The target is an ATP synthase F1 complex delta/epsilon subunit N-terminal domain-containing protein from the Parcubacteria group.

Target sequence: MLRLIVAQVDKTLFEGEITQVTCPGEMGDLTVLSHHAPLVTPLRAGELKIVDHEGVETYIKVTGGILEVGSNTATILL

Starting nanobody, numbered sequentially along the chain: QVQLQESGGGLVQAGGSLRLSCAASGRTSSIKEIGWFRQAPGKEREFVAAIHWTLDITKYVDSVKGRFTISRDNSKNTVYLEMNSLKPEDTAVYYCGADLSSPGSGVGEEIYAYWGQGTQVTVSS

Predicted complex (target, then binder):
Amino acid sequence: MLRLIVAQVDKTLFEGEITQVTCPGEMGDLTVLSHHAPLVTPLRAGELKIVDHEGVETYIKVTGGILEVGSNTATILL
Amino acid sequence: QVQLQESGGGLVQAGGSLRLSCAASGRTSSIKEIGWFRQAPGKEREFVAAIHWTLDITKYVDSVKGRFTISRDNSKNTVYLEMNSLKPEDTAVYYCGADLSSPGSGVGEEIYAYWGQGTQVTVSS
């Protein structure tokens, strides 16, 4: 499982355990799963797609941001 | 206090379309999220889709993704579920519920405080 937080300056838009998140990276879409190597990358305008362990898909429109992947965690700052 | 009223159900042939409406009244400014659930006879109520009351955040169960679209009209305090390419397994009573708590990752029925009376959708083969 992967712990995901999607936040703006003072507002959490999503927080929870997920199986994957697909993000609009500048080199194309990238998908983060558990055990993904650490990275920090900017995001372009697009849409986040979040899938949880029950198969529920959450879609969040974004205009940009930063993805940080670490210790079975992912943080997206918008 | 929030009141919810579903409408738009009916009988449709497989492959057809329906649009459900969920009209909210009362203290609607307290709503964080409106969700659609469905319950077939002899089964538990299951999550279908949800939309945040003010932000561009939507959720769908895997089985309806690409076929159902959830949307809202803020001027009417109404949430819509556009159901396309309907299948017999979509037959159920459809309920809308209002979540007044902070947004999160959960989709269980227990997080929804207020419910409508339901609208029947029947898809014939």

Every structure and outcome here is a computer prediction, not a laboratory measurement.

## Mutant 1

Q: What does T54S/S105P, in CDR2 and CDR3, do to the starting nanobody?

A: Predicted binding is essentially unchanged. Binder position 54 makes no lasting contact either way, and proline at 105 rests on target F14 as serine does. The starting design remains the baseline.

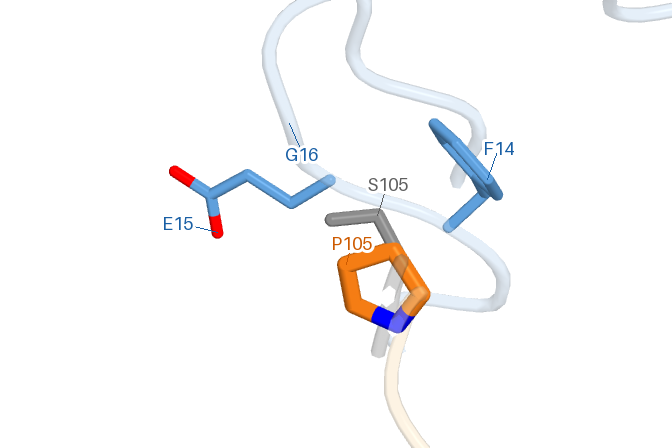
S105P near target F14, E15 and G16, with old side chains gray, new ones orange and target residues blue. Each close-up shows one of several predicted models, with close polar atoms joined by dashes; the discussion ignores those that don't recur across predictions.

## Mutant 2

Q: How does the CDR2 pair L55E/D56S fare?

A: It outperforms the baseline in silico and replaces it. Leucine 55 only grazes target K11 and L13, whereas glutamate forms a salt bridge with K11 and lies against L13. Serine 56 keeps aspartate's packing and backbone hydrogen bond with target K61, and binder I57 gains contact with L13. The new charge pair is the likeliest benefit, though neither substitution is tested alone.

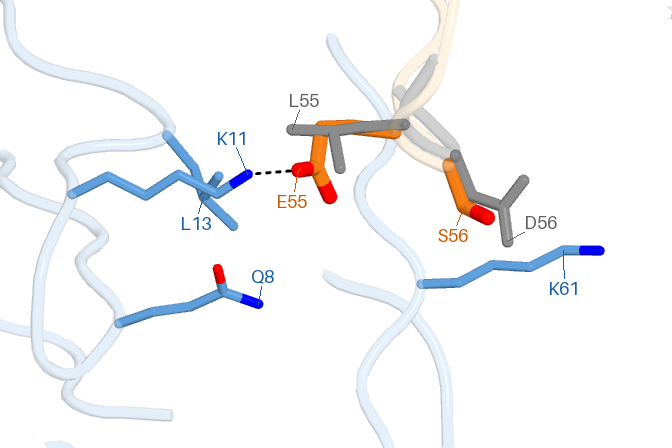
L55E/D56S among target Q8, K11, L13 and K61.

## Mutant 3

Q: What comes of T58L in CDR2 with S105G in CDR3?

A: The mutant performs about level in silico, so the baseline stays. Binder position 58 bonds to target Y59 through the backbone, which leucine also supplies. Glycine 105 trades packing on target F14 for a backbone hydrogen bond with E15.

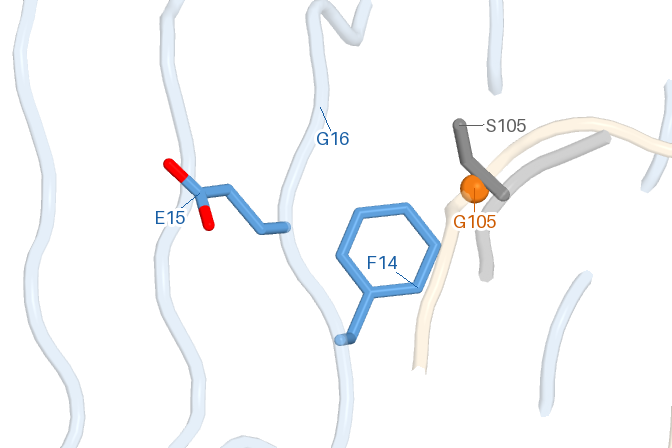
S105G beside target F14, E15 and G16.

## Mutant 4

Q: What about S56I/T58S/S105T/V107T, spanning both loops?

A: These substitutions are predicted to impair binding and are dropped. All four positions keep their target partners: K61, Y59, F14 and V56, respectively. Binder framework residue F47, however, loses contact with V56. Polar threonine at 107 may suit that hydrophobic spot less well than valine, but the contacts single out no cause.

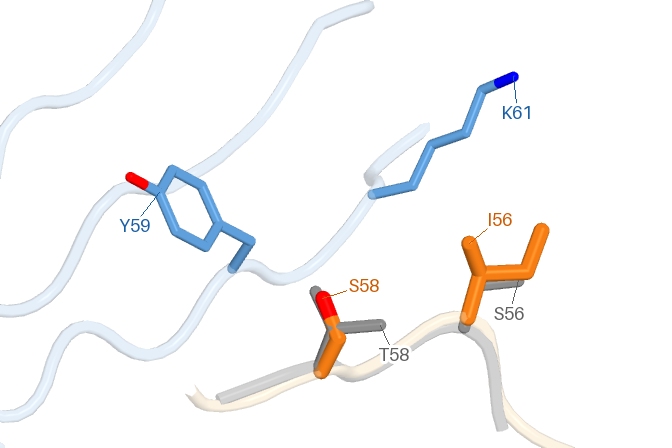
S56I/T58S with target Y59 and K61.

## Mutant 5

Q: How does E55D/T58H in CDR2 compare?

A: It underperforms in silico, and the baseline holds. Aspartate 55 keeps the charge but is one carbon shorter, losing the salt bridge to target K11 and the contact with L13. Histidine 58 adds packing on target Y59, binder D62 gains a backbone bond with target G55, and binder S56 now bonds to the K61 backbone through its side chain. These apparently do not make up for the lost reach.

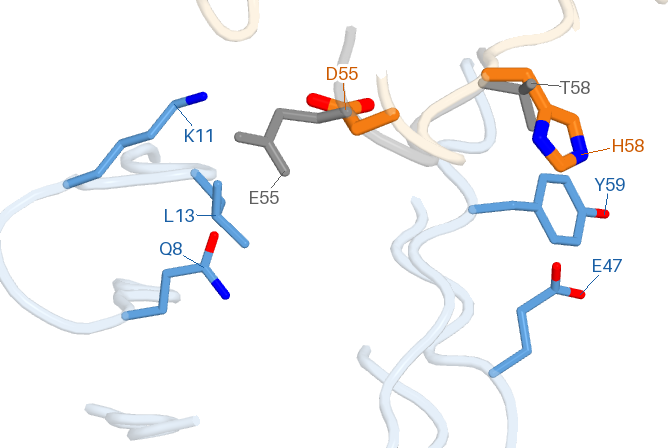
E55D/T58H among target Q8, K11, L13, E47 and Y59.

## Mutant 6

Q: What happens with I57L in CDR2 plus S101R/S102T/E109A in CDR3?

A: The set is predicted to boost binding and becomes the baseline. Leucine 57 keeps contact with target I60 while exchanging L13 for T58. Threonine 102 meets target T12, where serine had no stable partner. Binder P103 gains a backbone hydrogen bond with target E15, and binder S105 leaves F14 to bond with the E17 backbone. Positions 101 and 109 stay out of steady contact. Better seating of CDR3 is a plausible explanation, though no single substitution can be credited.

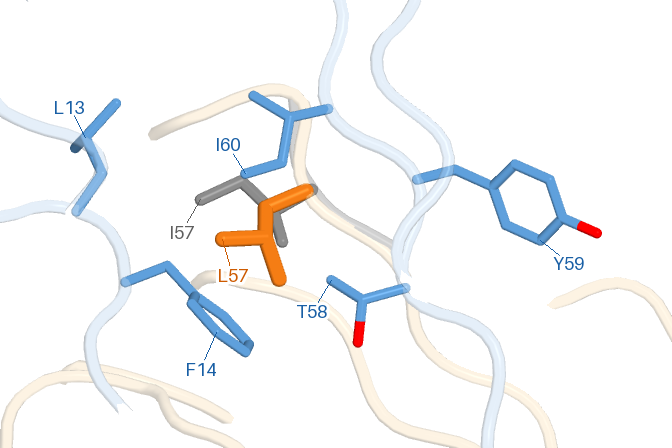
I57L among target L13, F14, T58, Y59 and I60.

## Mutant 7

Q: What is the effect of E55S/S56F in CDR2?

A: Predicted binding is sharply diminished, and the pair is discarded. No reliable complex emerges, so the new contacts are unknown. Serine cannot replace glutamate's salt bridge to target K11, and phenylalanine may crowd target K61.

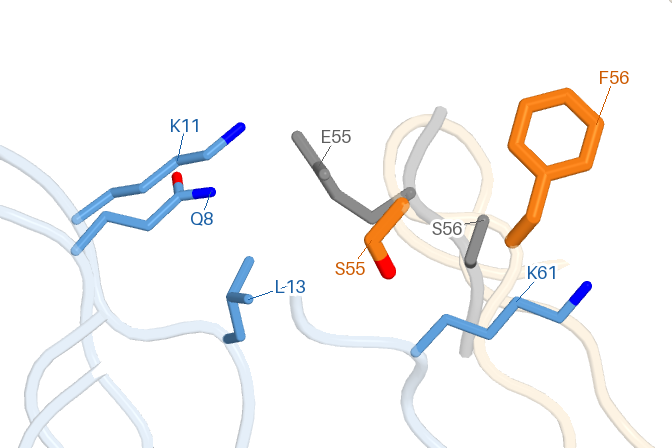
E55S/S56F overlaid on the baseline pose, near target Q8, K11, L13 and K61.

## Mutant 8

Q: Where does S56G/P103Y, one substitution in each loop, lead?

A: It underperforms badly in silico and is set aside. Again the placement is uncertain. In the baseline, binder S56 and P103 make backbone bonds with target K61 and E15. Adding glycine's flexibility and removing proline's rigidity could unsettle either.

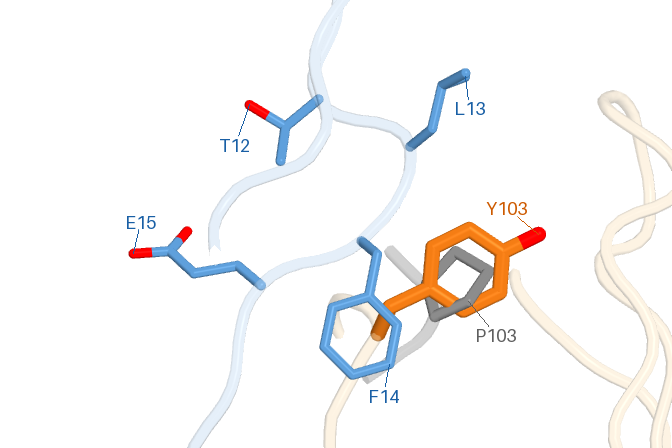
P103Y beside target T12, L13, F14 and E15.

## Mutant 9

Q: And E55G in CDR2 with T102I in CDR3?

A: The pair is predicted to impair binding severely, so the baseline stands. Glycine 55 gives up target K11 and L13, and binder S56 stops packing against K61, although binder L57 picks up F14. Isoleucine 102 still meets target T12, making the missing glutamate the stronger suspect.

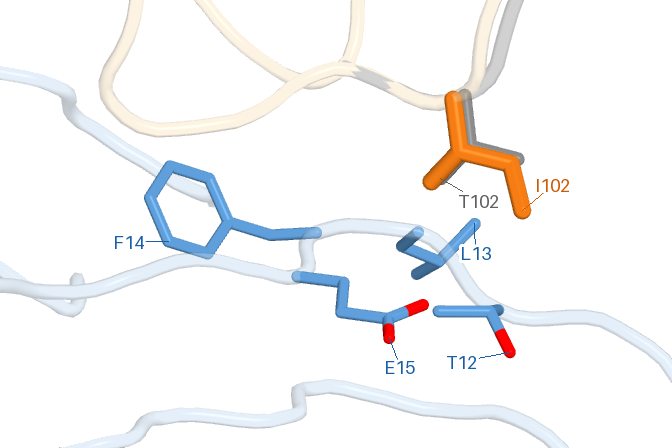
T102I beside target T12, L13, F14 and E15.

## Mutant 10

Q: How does S105I/V107P, within CDR3, perform?

A: It greatly underperforms in silico and is not kept. Isoleucine 105 loses serine's contact with target G16 and bond to E17, merely brushing E15. Proline 107 only skims target E54 and V56, where valine sat against V56. The bond from binder P103 to E15 also disappears, suggesting a displaced loop.

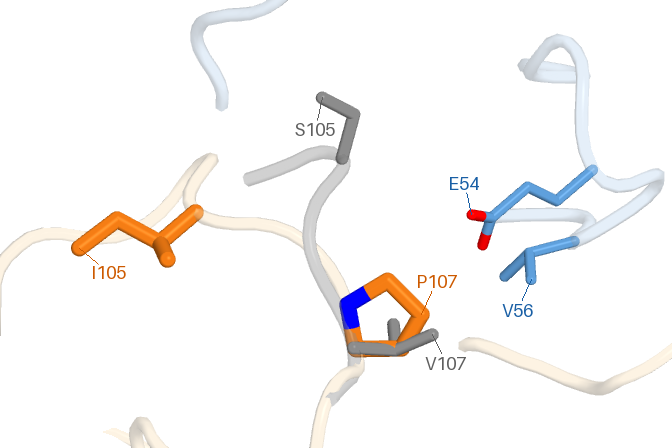
S105I/V107P near target E54 and V56, with the old binder overlaid on the new pose.

## Mutant 11

Q: What follows from L57I in CDR2 and T102M in CDR3?

A: The mutant is predicted to diminish binding and is dropped. Isoleucine 57 returns from target T58 to L13, still touching I60. Methionine 102 loses target T12, and the bonds from binder P103 and S105 to target E15 and E17 vanish. This undoes the contact gains of mutant 6, hinting that positions 57 and 102 contributed to them.

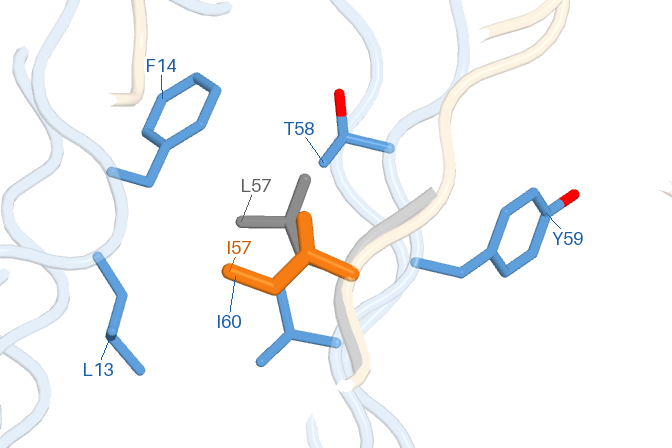
L57I among target L13, F14, T58, Y59 and I60.

## Mutant 12

Q: What does S56E/L57F/K59L in CDR2 do alongside V107I in CDR3?

A: It underperforms by a wide margin in silico, leaving the baseline in place. No trustworthy pose is found. The original residues lie against target K61, I60, T58 and V56, and larger side chains at 56, 57 and 107 may not fit, but the cause is unresolved.

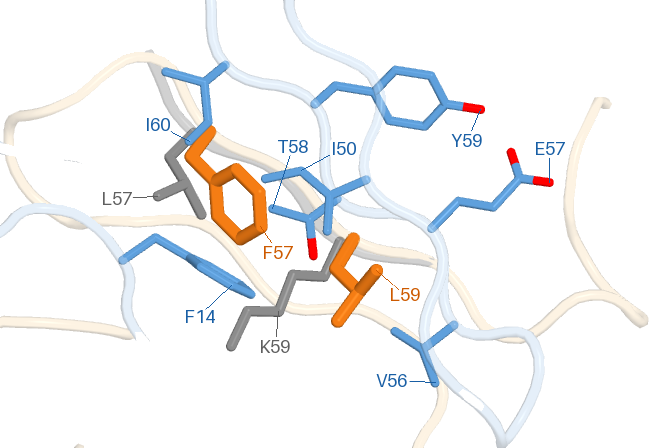
L57F/K59L overlaid on the baseline pose, near target F14, I50, V56, E57, T58, Y59 and I60.

## Mutant 13

Q: How does T58L/K59Q in CDR2 turn out?

A: It is predicted to improve binding and is carried forward. Glutamine 59 keeps lysine's packing on target T58 and adds a hydrogen bond, as suits an amide facing a hydroxyl. Leucine 58 retains the backbone bond to target Y59. Binder D62 and G106 gain bonds to target G55 and D52, while binder V107 leaves V56. Since T58L was part of a neutral mutant earlier, glutamine is the likelier contributor.

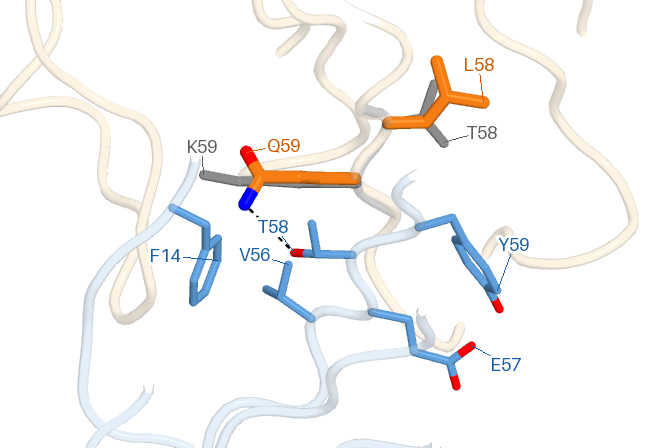
T58L/K59Q with target F14, V56, E57, T58 and Y59.

## Mutant 14

Q: What results from T102M/P103L/G104I/G106R in CDR3?

A: A large loss of binding is predicted, and none is kept. Isoleucine 104 settles on target L13 and F14, improving on glycine's faint contacts. But methionine 102 leaves T12 and F14, leucine 103 loses the bond to E15, and arginine 106 loses the bond to D52. Binder S105 and D62 also lose their bonds to target E17 and G55. So much bulk probably disrupts the loop's shape.

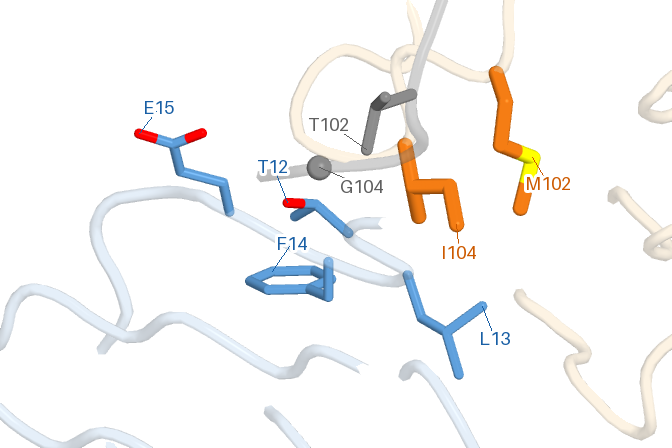
T102M/G104I beside target T12, L13, F14 and E15.

## Mutant 15

Q: What about S105G/I111L in CDR3?

A: This mutant outperforms the baseline in silico and takes its place. Glycine 105 gives up serine's contacts with target G16, E17 and D52, only brushing E15, and binder G106 loses its bond to D52. Position 111 has no steady contact before or after. Binder framework residue K65 gains a hydrogen bond to target Y59, but the contacts do not really explain the improvement.

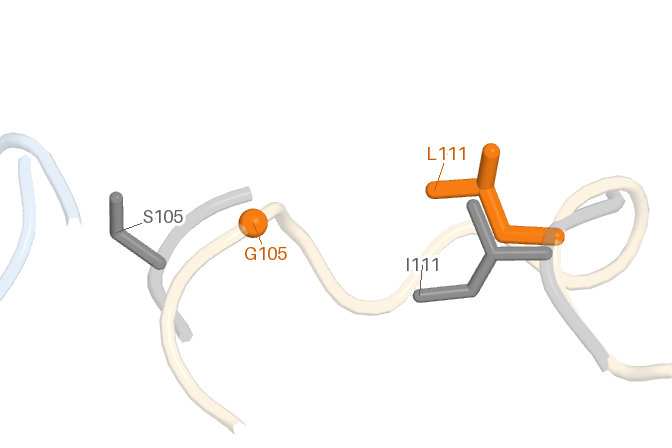
S105G/I111L, with the old binder overlaid on the new pose and no target residue close enough to draw.

## Mutant 16

Q: What does H52R/T54S in CDR2 bring?

A: It is predicted to diminish binding greatly and is not adopted. Histidine 52 rests on target L13, whereas arginine bonds to its backbone. Serine 54 loses a faint contact with target K11. Binder T102 leaves target T12 and F14, and the backbone bond with E15 passes from binder P103 to G105. T54S appeared in a neutral mutant earlier, so the long, charged arginine is the more probable cause.

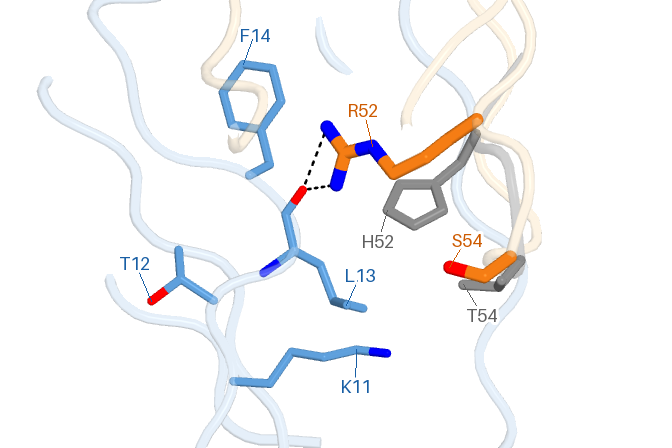
H52R/T54S near target K11, T12, L13 and F14.

## What the predictions favor

The best design is mutant 15, which has a confidently modelled interface and far outperforms the start in silico. It carries L55E/D56S/I57L/T58L/K59Q/S101R/S102T/S105G/E109A/I111L.

Final sequence: QVQLQESGGGLVQAGGSLRLSCAASGRTSSIKEIGWFRQAPGKEREFVAAIHWTESLLQYVDSVKGRFTISRDNSKNTVYLEMNSLKPEDTAVYYCGADLRTPGGGVGAELYAYWGQGTQVTVSS

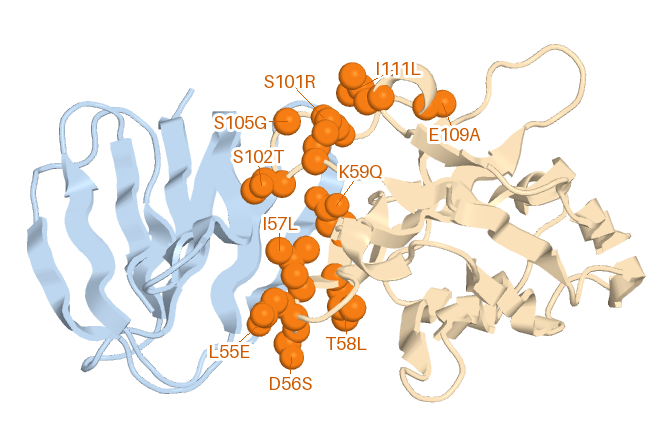
The final complex, with the target pale blue, the binder pale orange and side chains that differ from the start as orange spheres.

The predictions favor a binder that pairs its backbone with the target's strand, with binder positions 56, 58 and 60 bonding to target K61, Y59 and E57. Along this stretch they favor small serine at 56, leucine at 57 against target L13, T58 and I60, and glutamine at 59 bonding to T58. Binder position 55 does best with glutamate, which has the charge and length to reach target K11 and also bonds to Q8.

Around this core, binder H52 covers target L13, binder F47 and V107 cover V56, and binder Y60 and K65 meet Y59. In CDR3, the favored pattern is compact threonine at 102 against target T12 and F14, proline at 103 bonding to E15, and glycine at 105.

The predictions argue against shortening or neutralizing E55, placing arginine at 52, putting glycine or bulky residues at 56, and loading positions 102 to 107 with large side chains. All were tested alongside other substitutions, so these warnings remain inferences.